The target is bacterial guanylate kinase.

Target sequence: MAERVEGAEAVSSRADGAEQVEAAPADDVARSVASGEEPPTGELFIISAPSGAGKTTLIHRLLRGDMPDLAFSVSHTTRRPRADEVDGVDYHFVDRATFEASIERGEFLEWAEVHGNLYGTSLREVRPRLESGQDVLLDIDVQGGERVMAEQRDPATSTLGARVHSIFVMPPSFGELEKRLRQRNQDRREQIETRLEVSRWEMSRAEAYDYVIVNDDARYASSVLAAIIQDKRHRGERMRPRVSRILRDFQTA

Starting nanobody, numbered sequentially along the chain: EVQLVESGGGLVQPGGSLRLSCAASGFTISEYIMSWVRQAPGKGLEWIGRIFQLGQVQYNPSLESLVTISRDNSKNTLYLQMNSLRAEDTATYYCAREKINRSWDEFEITMDVWGQGTTVTVSS

Modelled complex:
Amino acid sequence: MAERVEGAEAVSSRADGAEQVEAAPADDVARSVASGEEPPTGELFIISAPSGAGKTTLIHRLLRGDMPDLAFSVSHTTRRPRADEVDGVDYHFVDRATFEASIERGEFLEWAEVHGNLYGTSLREVRPRLESGQDVLLDIDVQGGERVMAEQRDPATSTLGARVHSIFVMPPSFGELEKRLRQRNQDRREQIETRLEVSRWEMSRAEAYDYVIVNDDARYASSVLAAIIQDKRHRGERMRPRVSRILRDFQTA
Amino acid sequence: EVQLVESGGGLVQPGGSLRLSCAASGFTISEYIMSWVRQAPGKGLEWIGRIFQLGQVQYNPSLESLVTISRDNSKNTLYLQMNSLRAEDTATYYCAREKINRSWDEFEITMDVWGQGTTVTVSS
Repeated sequence: MAERVEGAEAVSSRADGAEQVEAAPADDVARSVASGEEPPTGELFIISAPSGAGKTTLIHRLLRGDMPDLAFSVSHTTRRPRADEVDGVDYHFVDRATFEASIERGEFLEWAEVHGNLYGTSLREVRPRLESGQDVLLDIDVQGGERVMAEQRDPATSTLGARVHSIFVMPPSFGELEKRLRQRNQDRREQIETRLEVSRWEMSRAEAYDYVIVNDDARYASSVLAAIIQDKRHRGERMRPRVSRILRDFQTA
Repeated sequence: EVQLVESGGGLVQPGGSLRLSCAASGFTISEYIMSWVRQAPGKGLEWIGRIFQLGQVQYNPSLESLVTISRDNSKNTLYLQMNSLRAEDTATYYCAREKINRSWDEFEITMDVWGQGTTVTVSS
């Protein structure tokens, strides 16, 4: 009869119907997507950067660091795979009819069309992992990131019911980004100026993000990214189920 | 629904001026890069210029002295002012929304939404 209470005041260790645990209003949506008995819901981490800030390098270093219970979200696309791409790893490759049916059923967290192909983040990529207690890292552009933040932080429009954290990766300076872009694209001045104006706008949006990382040294910046995720994992409320399990072990010894 | 609708085309005499409008619906134009493009009869597309989210404008150098791009965010409308028009400026004029490619580390801008166009004829 006591298995219904974890980390909270336990009357006894008996399994009784779900009584006395009545919702705090602010957590109703997150609680509705929780696994059901004990594991905490994982959380979504979105990461955005101006073009050329080195976001991909940071993500790759983080994933090689072998952080447990962290999943990278694999996008869906209607584009055909390239010779070196693997289904389920680089993308979930689907045909257009399948993708469009998923749109109609509301199965995407976000989606867009690029050069006649559809791209999207499936709720199936994200929600089951969050419900199992994994954190999910989502690589998304600024426009997509702001839409996800607006939609998922509003209870009226949230589809995940999970906490969303946002991280913006800055280049060390605009001058350094400009230098890098001019070195790569010296033959196409118009394209370089276009990329710089896009980057300027993207950087102006950094203040809307929860965290900012300056990518001066990729090794250090990647360690900061890992630290942000670890900080959110070790909040007292997220650790409560584990503390409760430890306390139960001592009580039965 | 996302739409772009151009207006303001018509017949104009050489040396005249014309202002084209592009009304956007279903999105906020200041959140996107917006472009003007034209196509003369029997010719390919010619890019005129673009306005960035923060308001900077970039022109095709060959047209820079003839055109001015602006927008009115309160009306969600893009404008193209053309002056000293010549017969070779006869074309269908389009506005387009530009989109940044969201691929990993890949930078690409494409035009994902087009208007139907408005025709300008410069003739005596």

All structures and binding effects here are computed predictions, with nothing measured at the bench.

Round 1 makes two mutations in the binder, F to K at position 52 in CDR2 and D to L at position 105 in CDR3. With the starting design as the parent, the pair sharply lowers predicted affinity. F52 lies against T194 and E197 on a target helix, while D105 has no stable contact. The variant cannot be placed on the target with confidence. Losing the aromatic packing is a plausible cause, but this round cannot divide the blame between the mutations.

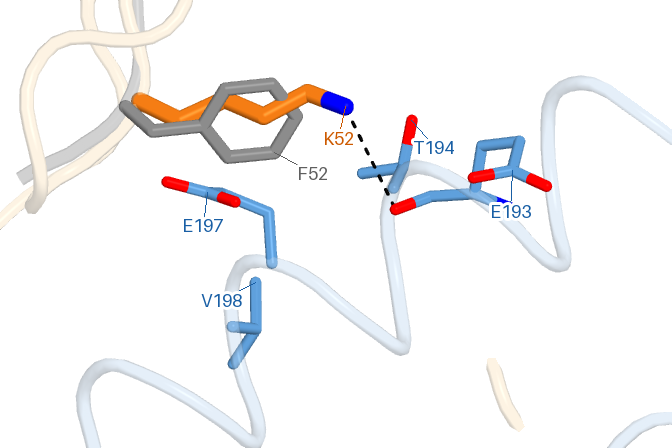
F to K at position 52, with the old side chain in gray, the new one in orange, and target residues E193, T194, E197 and V198 in blue. Dashes in these pictures mark polar contacts in a single prediction; only those that persist from model to model count as bonds in the text.

Round 2 tries R to Y at position 102 in CDR3, which leaves predicted affinity about where it was. Both side chains rest against the target's D141. The tyrosine adds a hydrogen bond to target E202, and the binder's S103 picks up contact with target V114. Those gains may simply offset the loss of a positive charge near acidic residues. The parent keeps R102.

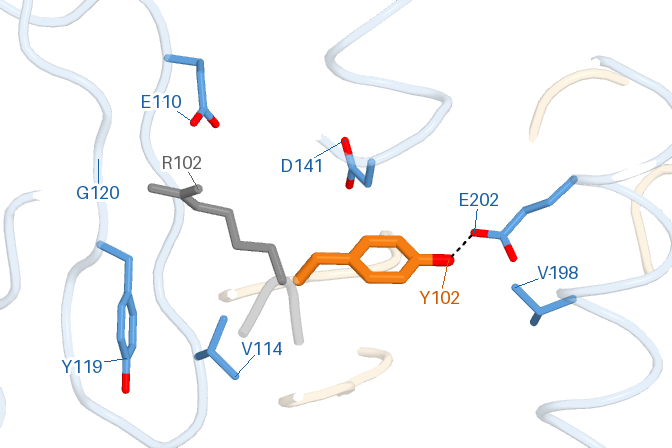
R to Y at position 102, with target residues including V114, D141 and E202.

Round 3 is F to T at position 52, and the predicted verdict on binding is much worse. No reliable pose emerges. This time the loss belongs to position 52 alone, and a reasonable reading is that threonine is too small to cover target T194 and E197 as the phenyl ring does. F52 stays.

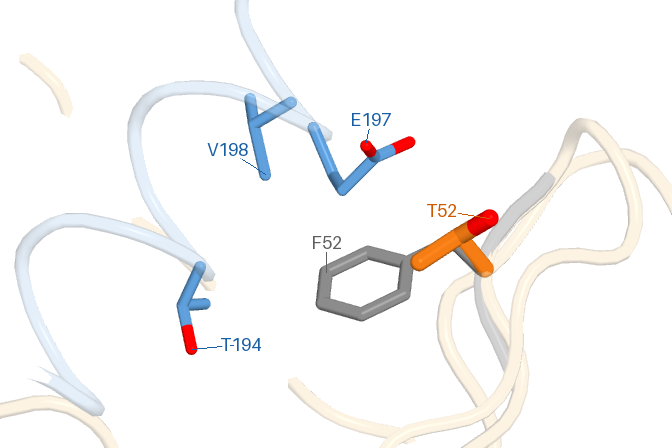
F to T at position 52, laid onto the parent's pose beside target T194, E197 and V198.

Round 4 changes Q to T at position 53 in CDR2. Against the parent, modelled affinity drops steeply. Q53 leans on the target's W201, whereas the threonine variant has no trustworthy pose to inspect. Glutamine is long enough to lie along an indole ring, and a short, branched side chain probably cannot reach it in the same way. The mutation is dropped.

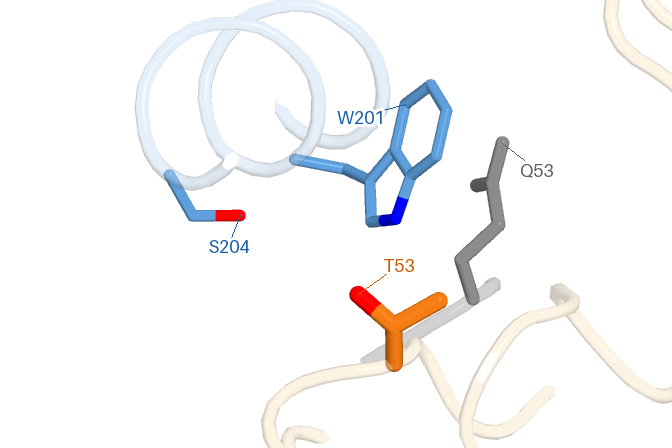
Q to T at position 53, with target W201 and S204.

Round 5 swaps I to L at position 109 in CDR3, which greatly improves predicted affinity. Isoleucine only grazes target T194 and V198, and leucine only grazes T194, so the direct contacts do not explain the gain. The pose does shift. Moving the side chain's branch one carbon away from the backbone may let the loop settle differently. The L109 variant becomes the parent.

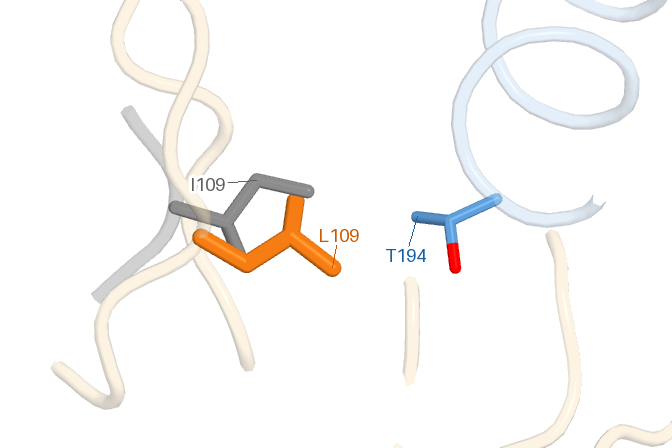
I to L at position 109 near target T194, with the old binder laid onto the new pose.

For round 6, D to N at position 105, the computed verdict is far weaker binding. D105 brushes the target's R4, V5 and R195. N105 brushes only R195, and the binder adopts a different pose. Since the two side chains are nearly the same shape, charge is the likely factor: aspartate can attract nearby arginines without much direct contact. D105 is retained.

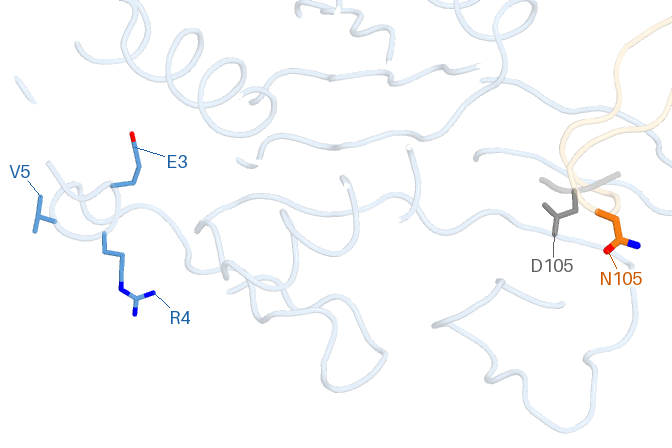
D to N at position 105, with target E3, R4 and V5.

Round 7 makes E to Q at position 108 in CDR3. Relative to the parent, it lowers predicted affinity. E108 sits against target H115 and hydrogen bonds to both its backbone and its side chain. Q108 keeps the packing and the side-chain bond and adds contact with V114, but the backbone bond goes. As the pose shifts, binder R102 trades its salt bridge with target E202 for one with E110, and binder E106 leaves H115. A carboxylate, being the stronger hydrogen-bond acceptor, may hold this target loop better than an amide. E108 stays.

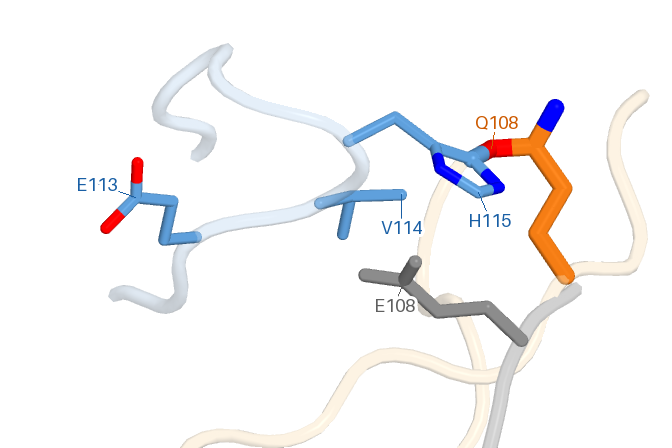
E to Q at position 108, with target E113, V114 and H115.

Round 8 pairs S to N at position 103 with W to H at position 104, a combination that improves expected affinity. In the parent, S103 touches target Y119, and W104 lies against target V5, T56 and D139. N103 keeps the Y119 contact, and both new residues hydrogen bond to target Y91.

The pose shifts too. The backbone of binder I100 now bonds to target Q143, and binder R102 bonds to the backbone of target A49 and meets P50, although binder E106 loses its H115 contact. Better polar pairing could account for the gain, but neither mutation can be credited separately. Both go into the parent.

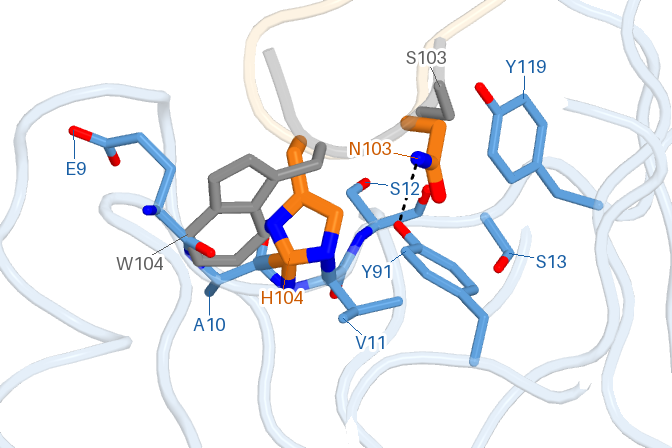
S to N at position 103 and W to H at position 104, with target residues including Y91 and Y119.

Round 9 is N to Y at position 103, and predicted binding comes out improved. The asparagine's bond to target Y91 is lost. The tyrosine instead fits against target S75, E110, Y119 and G120, and hydrogen bonds to S75, E110 and T121. This part of the target seems to suit a ring that fills space while delivering a hydroxyl to polar partners.

Nearby, binder H104 gains packing against Y91 and a bond to the backbone of target D139, and binder R102 exchanges contact with P50 for D141. Binder D105 gives up hydrogen bonds to target S51 and R195, apparently an affordable cost. Y103 is carried forward.

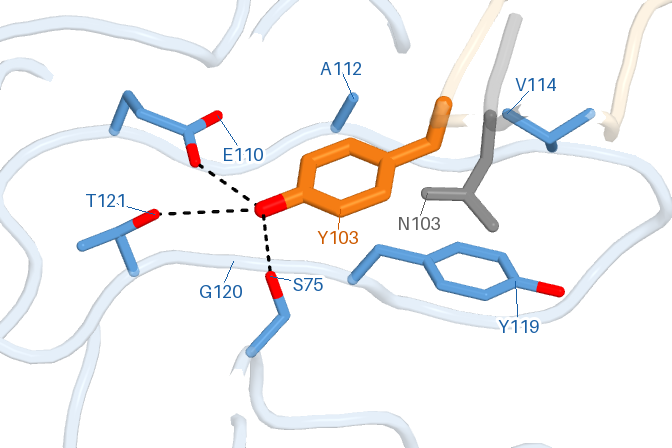
N to Y at position 103, with target residues including S75, E110, Y119, G120 and T121.

Round 10 tests F to K at position 52 by itself. With the current parent as the baseline, it strongly lowers predicted affinity. Lysine still lies against target T194 and E197, but the pose shifts and its CDR2 neighbours lose contacts. L54 comes off target W201, and Q58 loses its hydrogen bonds to target T194 and the E190 backbone. You might expect lysine to pair with E197, yet no salt bridge appears. Taken with the threonine result, this suggests that the broad, rigid ring helps seat CDR2 on the helix. The parent keeps F52.

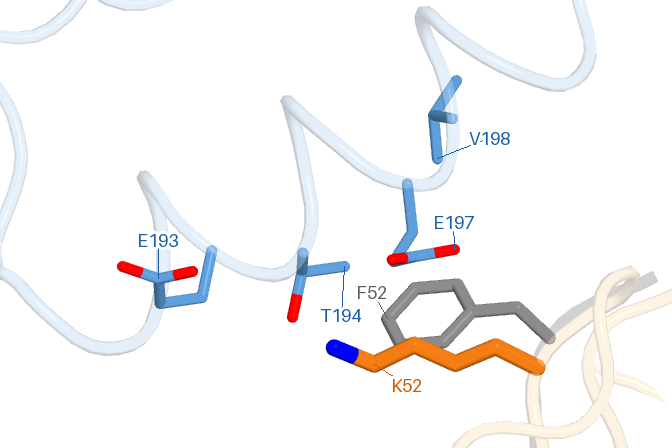
F to K at position 52, with target E193, T194, E197 and V198.

Round 11 combines E to N at position 108 with L to I at position 109, which weakens modelled affinity. N108 still touches target H115 but loses the hydrogen bonds to it and the contact with V114, as might be expected of a shorter, neutral residue. L109 packs against target T194 in this parent, while I109 only skims T194 and V198. Rounds 5 and 7 suggest that both mutations could contribute, though their shares are unknown. Neither is kept.

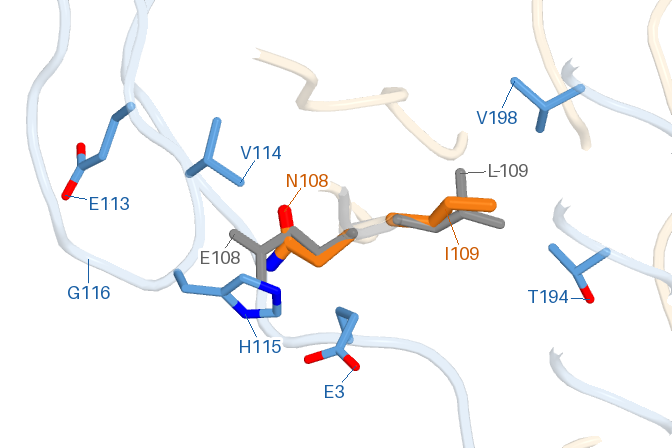
E to N at position 108 and L to I at position 109, with target residues including V114, H115, T194 and V198.

For round 12, F to S at position 107 in CDR3, the predicted verdict is much poorer binding. The F107 ring covers T194, R195 and V198 on the target helix, while its backbone hydrogen bonds to H115 in a separate target loop. The serine variant yields no dependable pose. Serine could in principle make the same backbone bond, so the missing hydrophobic bulk is the likelier cause. F107 stays.

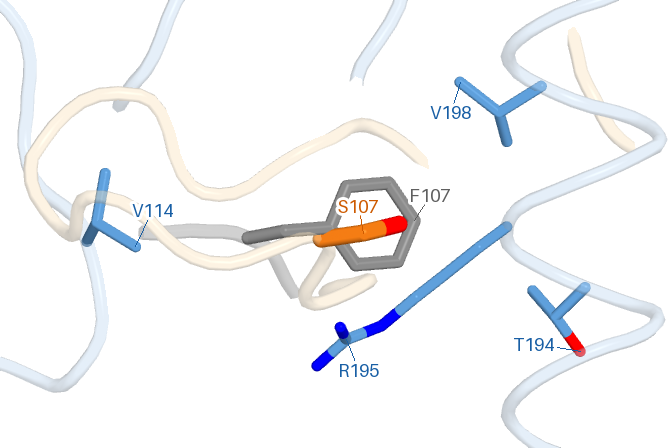
F to S at position 107, laid onto the parent's pose with target V114, T194, R195 and V198.

Round 13 makes E to F at position 108 and L to G at position 109. Compared with the parent, computed affinity falls a long way. The variant has no convincing placement, so the explanation rests on the old contacts. Phenylalanine cannot reproduce glutamate's hydrogen bonds to target H115, and glycine has no side chain to put against T194 and may loosen the loop. Either or both could be responsible, and the parent is unchanged.

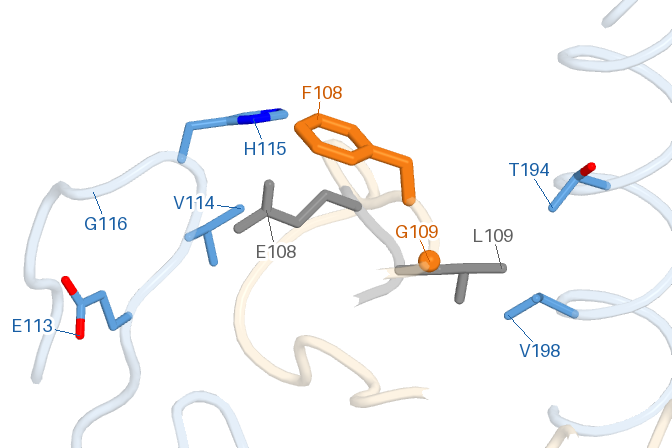
E to F at position 108 and L to G at position 109, laid onto the parent's pose with target residues including V114, H115, T194 and V198.

Round 14 brings K to Y at position 99 and F to Y at position 107, both in CDR3, and together they greatly weaken predicted affinity. K99 has no consistent target contact, and Y99 only just reaches target Q143. Y107 keeps the backbone bond to H115 and the packing against R195 and V198, but both it and binder L109 lose target T194. In the shifted pose, framework residues V37 and L45 meet the target's V5, with L45 also touching E3. The added hydroxyl at 107 may fit poorly against the helix, or Y99 may disturb the loop, and this round cannot tell them apart. Both are dropped.

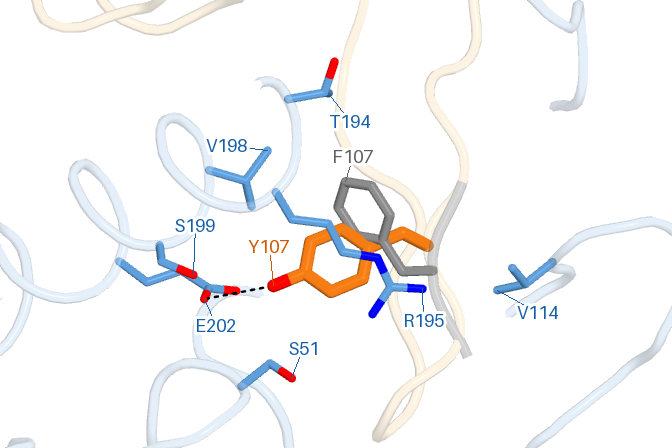
F to Y at position 107, with target residues including T194, R195 and V198.

The best design in the series is the round 9 variant, which carries Y103, H104 and L109. It is predicted to bind far better than the start, and its interface is modelled with confidence.

Final sequence: EVQLVESGGGLVQPGGSLRLSCAASGFTISEYIMSWVRQAPGKGLEWIGRIFQLGQVQYNPSLESLVTISRDNSKNTLYLQMNSLRAEDTATYYCAREKINRYHDEFELTMDVWGQGTTVTVSS

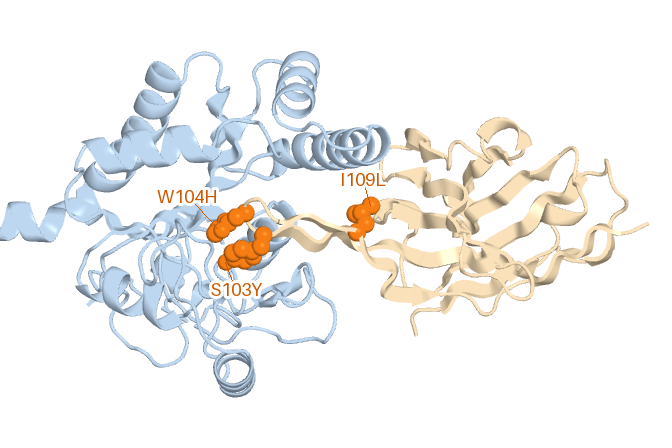
The whole final complex, with the target in pale blue, the binder in pale orange, and side chains that differ from the start as orange spheres.

The predictions favor a binder that holds the target helix around T194 to W201 with both CDR2 and CDR3. That means phenylalanine at binder positions 52 and 107, glutamine at 53 against target W201, and leucine in preference to isoleucine at 109. Binder L54, Q56, Q58 and I100 also contact this helix, though none is varied here.

Elsewhere in CDR3, the predictions favor well-placed polar groups. Y103 reaches target S75, E110 and T121, while H104, tested only as part of a pair, meets Y91 and D139. Glutamate is preferred at 108 for bonding to target H115, and aspartate at 105 despite its sparse contacts. R102 forms a salt bridge with target E202, although tyrosine does about as well there in the starting design.

The predictions argue against small polar residues at 52, 53 or 107, lysine at 52, and neutral amides in place of the acids at 105 and 108. They also favor caution with CDR3 residues that hardly meet the target, since conservative mutations at 105 and 109 move the modelled pose and produce large changes in expected affinity.